Substitutions in a nanobody against a Synergistales nucleotidyl transferase

The target is a nucleotidyl transferase from Synergistales: MGDELAVILAGGLGTRLRRVVSDCPKSLAPIDGKPFLHWLFLFLRQKGIGQCVLLLGYKSEQIIEYCQNGEKWGLSIEYSLEPKPLDKGGALRYALPLIQKERFLFLNGDTLLDVNIEQMFYQSRKLDSDVLIALRKWPSIERTDPVEVDKQNRVLRFGNPSIKAGCDGHWLVNGGMYIVKRSILEPLPEGRLSWEKNVLPSLLNDGKDVYAFEAKGYFIDIGVPEDYEKSQMEIPQFINSLSS

The starting nanobody, numbered sequentially along its chain: EVQLQASGGGLVQAGGSLRLSCAASGRTFSIITMAWFRQAPGKEREFVTAILTVIGRTSYTDSVKGRFTISRDNAKNTVYLEMNSLKPEDTAVYYCATRPYYSIRNEALSGLYDYWGQGTQVTVSS

Backbone model:
């Protein structure tokens, strides 16, 4: 695993922010006395990420002041500030000049998903996928994007509420982490663009190579009040377990 | 919607000093990197220095390290370029520019800057 790049949506105004912590960006919400991004950076560094691009909007100065150049975590951090609300896909497209890797990890700055990121990069390169989506099994489609795959883990449908649960009563749902081939960004229109509602469905409709990778580990979304409470103990325990 | 006003150029003898200013107005919260570029007659515009405005991290092209200093006055939304030990080869039109990006790898790429000030002439006589 070389020095891989992660592109992190860290304050996008295109997300429908909940008032979990009303006075700061969600990515800086305190987890056991430290901002969530502290824990995410420790995770990413452990998983072979050495470079990050933060996609910023809301309260970008606070995020920049905390994260600086990333040296505290052994990372190199760069920033892209959207000039107006562009949504997740639009913010990613706007940041294209900062993305110098053929492939990169794309993720939200308010979730943690234990997945083998090294293997995700390997599979994406082996398949030459345009997008590789981390999926997780979940017993509900509430506030998720259900995903249907074939026997070769090619994505057939994304985000369609008619997708049925498997025999075990669980859906495969979007885990919010992707390996993305940079070249898919070049033809995207500039401006406001949803990743999940516009980009991913368009790739499928155009016959692009979208594959899935199942994550079986820990997941938490601090944007959900119950998860935010649990995260105070769960996230530090999870991160500490990675260092053996 | 960011306007930049560069000033402070002039004629100076070799070994002398000048201070350039770049004042920003408009939507200044959109500024992450402020940079100076320069263009000598018959040459392409070249990178001189940049500052990450929020935390004050600076970078310099090799030919000006130790002689030029970029700084920021947050209260005035202004950056300054202190130029000392000036040489005839520093003669150029100096431009300030800004962008809503920070990247050390591509900060020298003038095409990645969204807003530009009018140039200010610096002439260093031998």
């Amino acid at each position: 695993m070389g020095d891989e790049l992660a592109v992190i949506l860290a304050g996008g105004l295109g997300t429908r922010l909940r008032r979990v912590v009303s006075d700061c960006p969600k990515s800086l919400a305190p987890i056991d006395g430290k901002p969530f991004l502290h824990w995410l950076f420790l995770f990413l560094r452990q998983k072979g990420i050495g470079q990050c691009v933060l996609l910023l909007g809301y309260k970008s100065e606070q995020i920049i002041e905390y994260c600086q150049n990333g040296e505290k975590w052994g990372l190199s951090i760069e920033y892209s500030l959207e000039p107006k609300p562009l949504d997740k896909g639009g913010a990613l497209r706007y940041a294209l000049p900062l993305i110098q890797k053929e492939r990169f990890l794309f993720l939200n700055g308010d979730t943690l998903l234990d997945v083998n990121i090294e293997q995700m990069f390997y599979q994406s390169r082996k398949l030459d996928s345009d997008v590789l989506i981390a999926l997780r099994k979940w017993p509900s489609i509430e506030r998720t994007d259900p995903v249907e795959v074939d026997k070769q883990n090619r994505v057939l449908r994304f985000g369609n509420p008619s997708i049925k649960a498997g025999c075990d009563g669980h859906w495969l749902v979007n885990g919010g982490m992707y390996i993305v081939k940079r070249s898919i960004l070049e033809p995207l229109p500039e401006g406001r663009l949803s990743w999940e509602k516009n980009v991913l469905p368009s790739l499928l409709n155009d016959g692009k190579d979208v594959y899935a990778f199942e994550a079986k580990g820990y997941f938490i979304d601090i944007g959900v009040p119950e998860d935010y409470e649990k995260s105070q103990m769960e996230i530090p325990q999870f991160i500490n377990s990675l260092s053996s | 919607e960011v306007q930049l006003q560069a000033s402070g150029g002039g004629l100076v003898q070799a070994g002398g000093s000048l201070r350039l200013s770049c004042a920003a107005s408009g939507r200044t919260f959109s500024i992450i990197t402020m940079a100076w570029f320069r263009q000598a007659p018959g040459k392409e515009r070249e990178f001189v220095t940049a500052i990450l405005t929020v935390i004050g991290r600076t970078s310099y092209t090799d030919s000006v390290k130790g002689r030029f200093t970029i700084s920021r006055d947050n209260a005035k939304n202004t950056v300054y370029l202190e130029m000392n030990s000036l040489k005839p080869e520093d003669t150029a039109v100096y431009y300030c520019a800004t962008r809503p990006y920070y990247s050390i790898r591509n900060e020298a790429l003038s095409g990645l800057y969204d807003y530009w000030g009018q140039g200010t002439q610096v002439t260093v006589s031998s």

All structures and binding effects described here are computed predictions, and none has been measured.

The first design is R105N+N106L, in the nanobody's CDR3. R105 forms a salt bridge with target E78, hydrogen-bonds to the backbone of target L98 and rests against target Q100, while N106 hydrogen-bonds to the backbone of target P97. Predicted affinity falls sharply, and no reliable binding mode emerges. Losing these polar links together is a plausible cause, though the two effects cannot be separated.

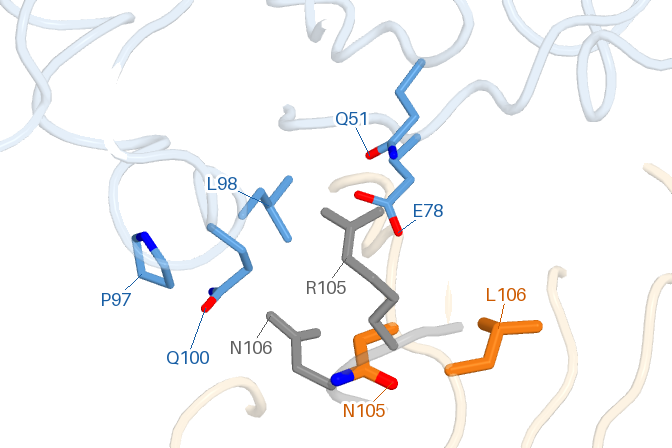
R105N+N106L overlaid on the earlier pose, with old side chains in gray, new ones in orange and target residues, including E78, P97, L98 and Q100, in blue. Each close-up shows one of several predicted models, with close polar atoms joined by dashes; a bond that most other predictions lack is treated as absent in the text.

Y101L, again made on the starting nanobody, replaces a CDR3 tyrosine that lies against target S80, Y94 and L98 and hydrogen-bonds to the Y94 backbone. The design is far inferior by the score and cannot be placed with confidence. Leucine keeps the hydrophobicity but lacks the ring and hydroxyl, which suggests that a greasy side chain alone is insufficient here.

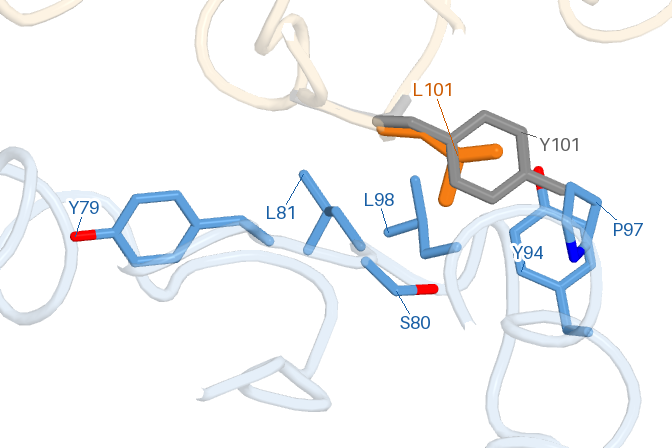
Y101L beside target S80, Y94 and L98.

I32W+V54L enlarges two hydrophobic residues: I32 in CDR1, which touches target I64 and L81, and V54 in CDR2, which touches target I64 and E65. The predicted effect is strongly negative. There is no dependable pose to inspect, but the added bulk may crowd the surface around target I64.

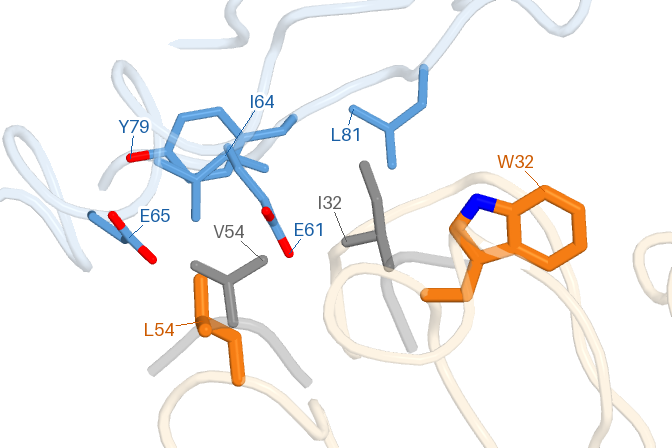
I32W+V54L near target I64, E65 and L81.

V54I+Y101R adds a carbon to the valine on target I64 and E65, and swaps the ring on target S80, Y94 and L98 for a flexible cation. Predicted affinity falls steeply, leaving the binding mode unresolved. Given Y101L, losing the tyrosine could be explanation enough, so this says little about V54I.

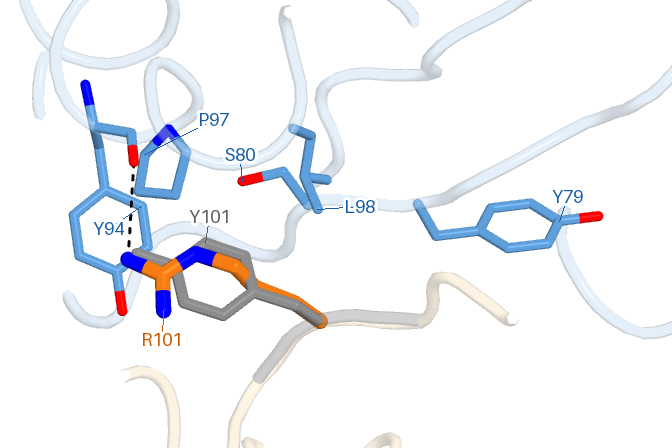
Y101R with target S80, Y94, P97 and L98.

P100L+L112F changes two CDR3 positions. P100 makes a main-chain hydrogen bond with target L81 and contacts both that residue and target Y94, while L112 sits against target P97. By the score, the pair is much inferior. The complex is poorly defined; either larger side chain might fit badly.

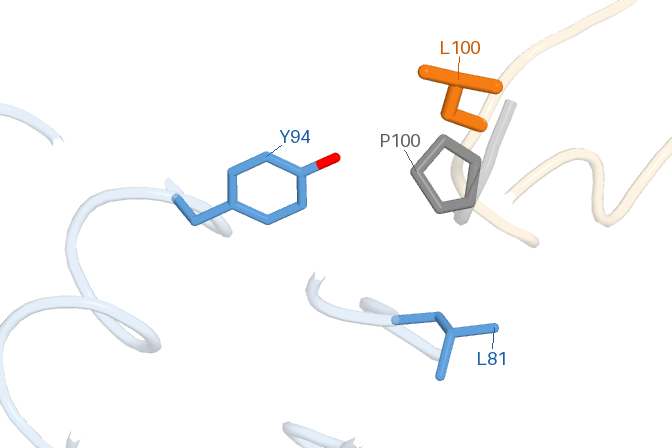
P100L next to target L81 and Y94.

S30R+D114N alters a CDR1 serine that only grazes target L81 and a CDR3 aspartate that hydrogen-bonds to target Y94. The predicted effect is negative, and the pose is uncertain. A weaker hydrogen bond or the more positive charge could contribute, but neither is tested alone.

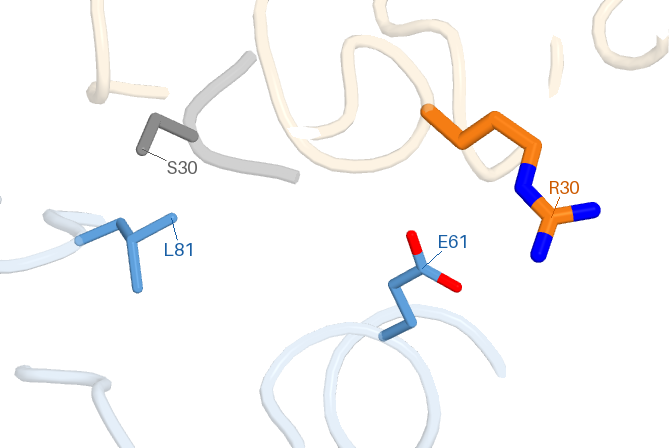
S30R superimposed on the earlier pose, near target E61 and L81.

S103T+I104L is a conservative pair in CDR3. S103 nestles against target E78 and hydrogen-bonds to it, whereas I104 hardly reaches it. Predicted affinity falls, with no trustworthy placement of the nanobody. Threonine's extra methyl may be awkward so close to the glutamate, although the leucine could also be responsible.

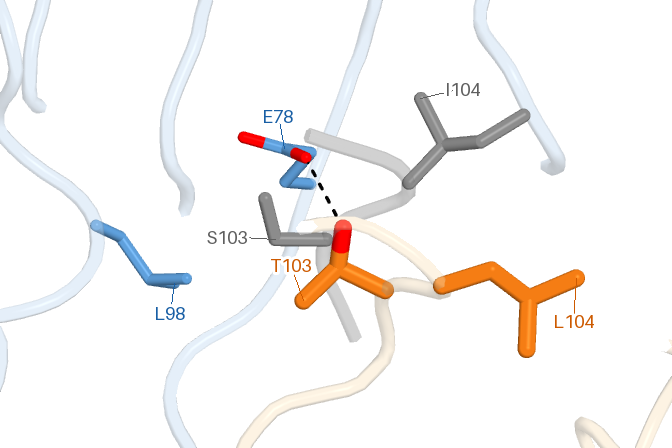
S103T+I104L beside target E78 and L98.

P100N replaces just the proline that pairs with the target L81 backbone and contacts target L81 and Y94. Predicted affinity rises markedly, and this design displaces the starting nanobody as the current lead. N100 keeps those contacts and adds a hydrogen bond from its side chain to the target L81 backbone, while binder Y101 gains contact with target P97. A small amide probably suits this exposed strand edge, and removing proline's constraint may also help the loop settle.

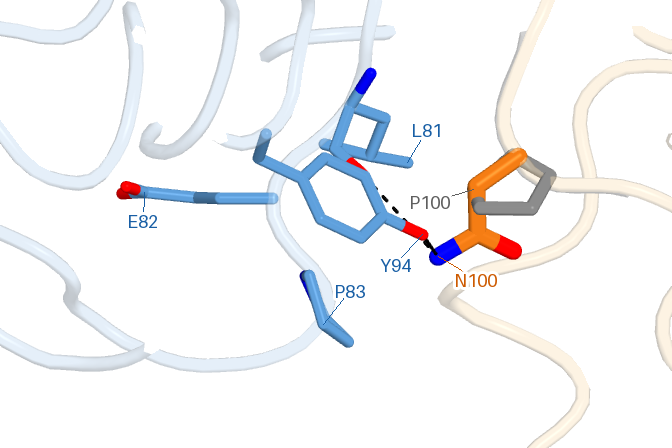
P100N with target L81, E82, P83 and Y94.

On that background, I32L+N106T reshapes the side chain touching target I64 and L81 and shortens the one bonded to the target P97 backbone. The design is superior by the score and becomes the current lead. L32 now lies against target Y79 and L81, T106 only skims target P97 and L98, and binder L52 loses its packing against target I64. The N106 hydrogen bond thus looks dispensable. A better fit of leucine is a possible reason for the gain, but the pair shares the credit.

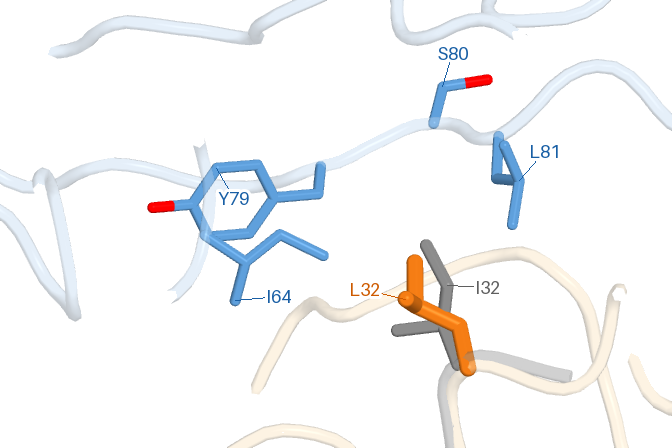
I32L among target I64, Y79 and L81.

S30N+L112R changes the peripheral CDR1 serine and puts a charge in place of the leucine on target P97. Predicted affinity falls far below that of the current lead. N30 gains a hydrogen bond to the target P83 backbone, but R112 merely brushes target Y94, and binder Y101 loses both its packing and its hydrogen bond with that tyrosine. The damage in CDR3 probably outweighs the new bond.

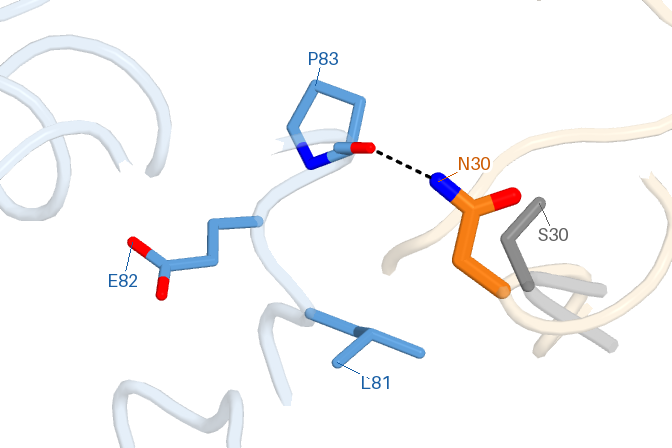
S30N near target L81, E82 and P83.

L52V+Y101V shrinks a CDR2 leucine in marginal contact with target I64, along with the tyrosine that now spans target S80, Y94, P97 and L98. The predicted effect is large and negative, and no convincing pose is found. As with leucine and arginine at 101, valine presumably cannot reproduce the tyrosine's broad, flat contact and hydrogen bond.

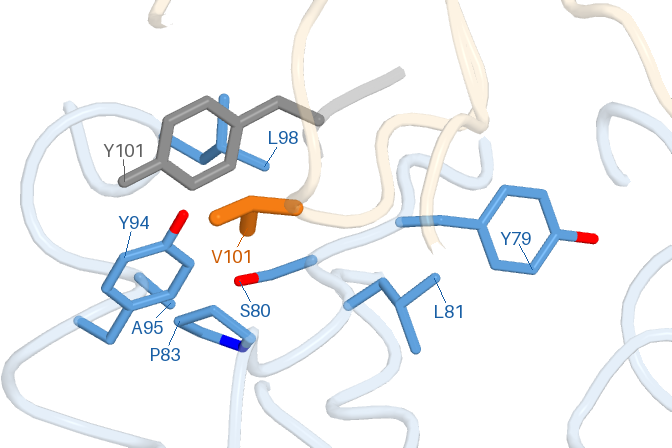
Y101V overlaid on the earlier pose, with target S80, Y94 and L98.

N100Y puts a ring in place of the amide that bonds to the target L81 backbone and touches target L81 and Y94. This is inferior by the score, so asparagine stays. Y100 keeps the main-chain bond and contacts target P83 and Y94, but gives up the side-chain bond and packing at target L81. A compact residue seems better able to stay close to this strand.

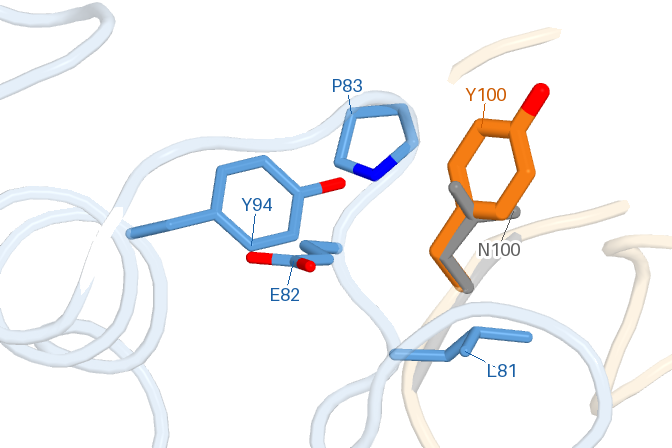
N100Y beside target L81, P83 and Y94.

R57S+Y102I trims a CDR2 arginine resting on target N69 and replaces a CDR3 tyrosine that lies against target Y79 and pairs with its backbone. Predicted affinity rises, and both substitutions join the current lead. S57 makes no lasting contact, while I102 keeps both interactions with target Y79 and also reaches target I64. Some contacts lapse: binder L32 with target Y79, binder I55 with target E65, and the N100 side-chain hydrogen bond, which therefore appears not to be essential. Beta-branched isoleucine favors strand geometry and may suit this hydrophobic patch, though its effect cannot be separated from that of R57S.

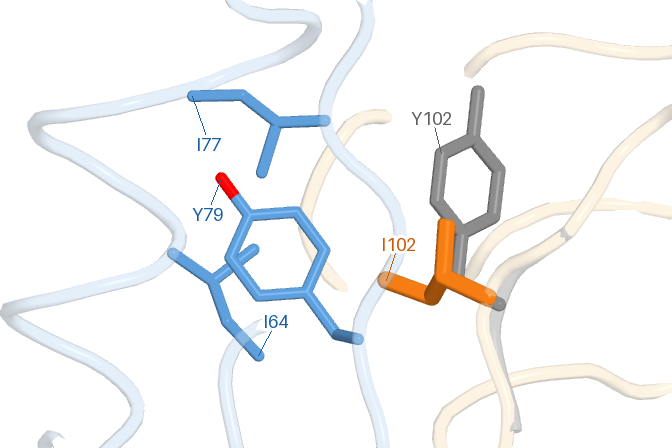
Y102I with target I64, I77 and Y79.

S103F exchanges the serine hydrogen-bonded to target E78 for a large nonpolar ring. The design is far inferior to the current lead by the score, and its pose is unreliable. Phenylalanine has no hydroxyl to offer the carboxylate, and together with the earlier threonine design this hints that the site needs something both small and polar.

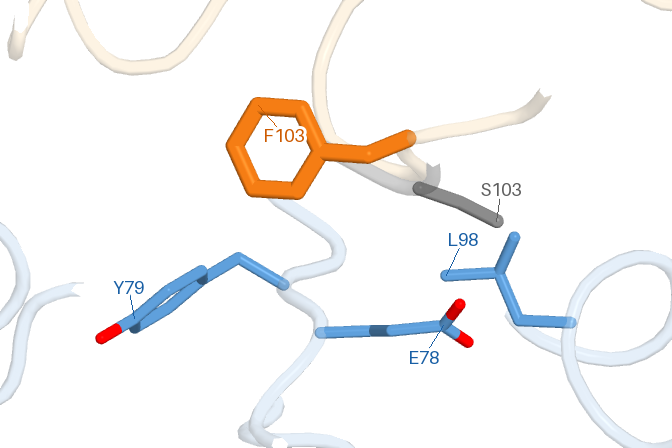
S103F superimposed on the earlier pose, near target E78, Y79 and L98.

F29L+L32D alters CDR1, where F29 leans on target Y58 and L32 now contacts target I64 and L81. Predicted affinity falls heavily. The nanobody shifts, and neither new residue holds a stable contact. Binder I55 also leaves target I64 and Q68, and binder R105 leaves target Q100. Burying aspartate against a hydrophobic patch is likely to be costly, and losing the F29 ring may add to that.

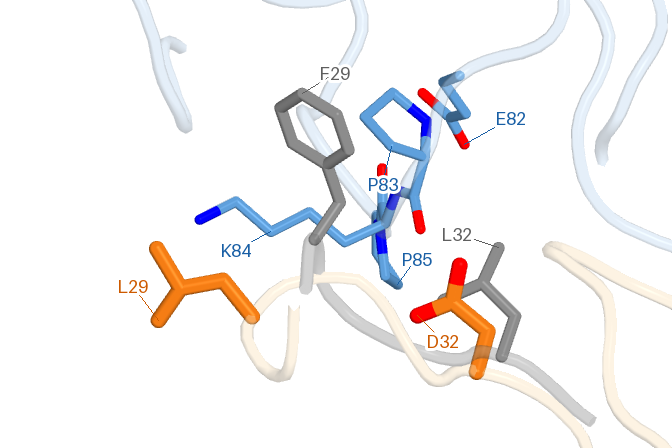
F29L+L32D with the earlier binder overlaid on the new pose, near target E82, P83, K84 and P85.

L32W alone enlarges that same leucine on target I64 and L81. The predicted effect is negative. W32 finds no consistent contact, although binder I31 now meets target E61 and L81, and binder I102 also reaches L81. The indole seems too large for the site, with its neighbors compensating only in part.

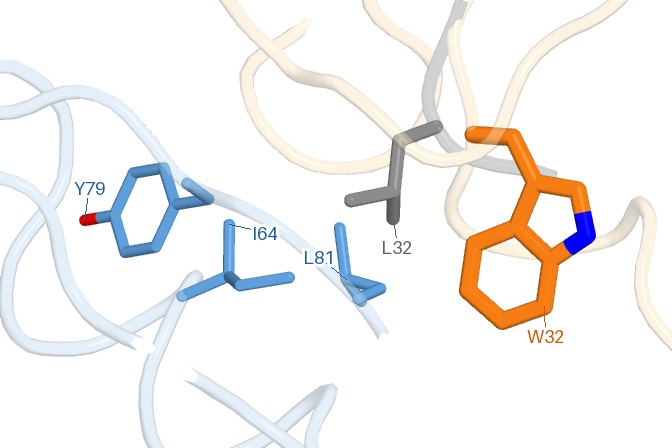
L32W beside target I64, Y79 and L81.

R105D reverses the charge of the arginine that engages target E78, Q100 and the L98 backbone. Predicted affinity falls. D105 has no persistent partner, and binder S103 loses its packing against target E78. Binder I104 gains packing and a backbone hydrogen bond with that glutamate, and binder N100 recovers its extra bond to target L81. These gains apparently cannot offset trading a salt bridge for like charges.

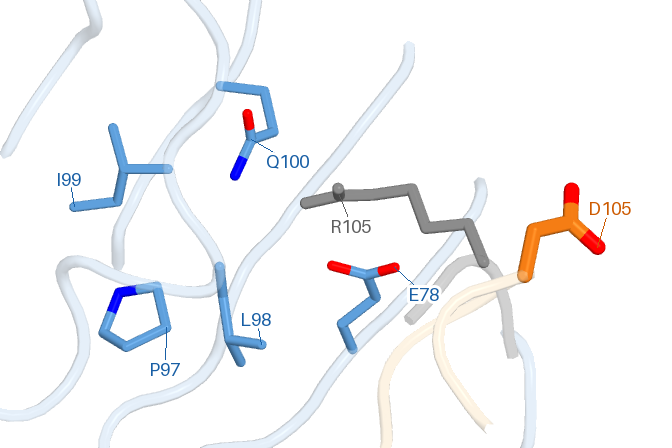
R105D with target E78, L98 and Q100.

The best design overall is I32L+R57S+P100N+Y102I+N106T, which is far superior to the start by the score and has a confidently predicted interface. Its sequence is: EVQLQASGGGLVQAGGSLRLSCAASGRTFSILTMAWFRQAPGKEREFVTAILTVIGSTSYTDSVKGRFTISRDNAKNTVYLEMNSLKPEDTAVYYCATRNYISIRTEALSGLYDYWGQGTQVTVSS

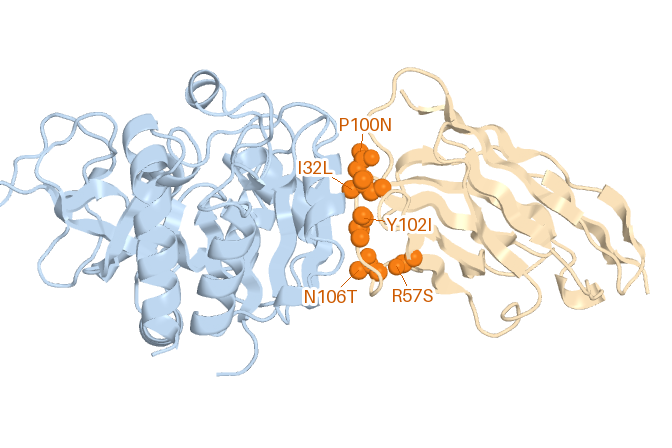
The final complex, with the target in pale blue, the binder in pale orange and the side chains that differ from the start as orange spheres.

The predictions favor a binder whose CDR3 runs along the target's E78 to L81 strand, with main-chain hydrogen bonds from positions 100 and 102. In that loop they favor asparagine at 100, the only gain traced to a single substitution, along with tyrosine at 101 and a hydrophobic residue such as isoleucine at 102. Target E78 is best met by a small serine at 103 and a positive arginine at 105.

Around this core, they favor moderate hydrophobic side chains: leucine at 32 against target I64 and L81, binder V54 and I55 on the helix bearing target I64, and leucine at 112 on target P97. Binder F29 adds a ring against target Y58, while the original contacts at binder positions 57 and 106 appear expendable. The changes to avoid are removing the tyrosine at 101, placing bulky rings at 32, 100 or 103, and putting an acid at 105. Charges at 32 and 112 also look unfavorable, though that evidence comes only from paired substitutions.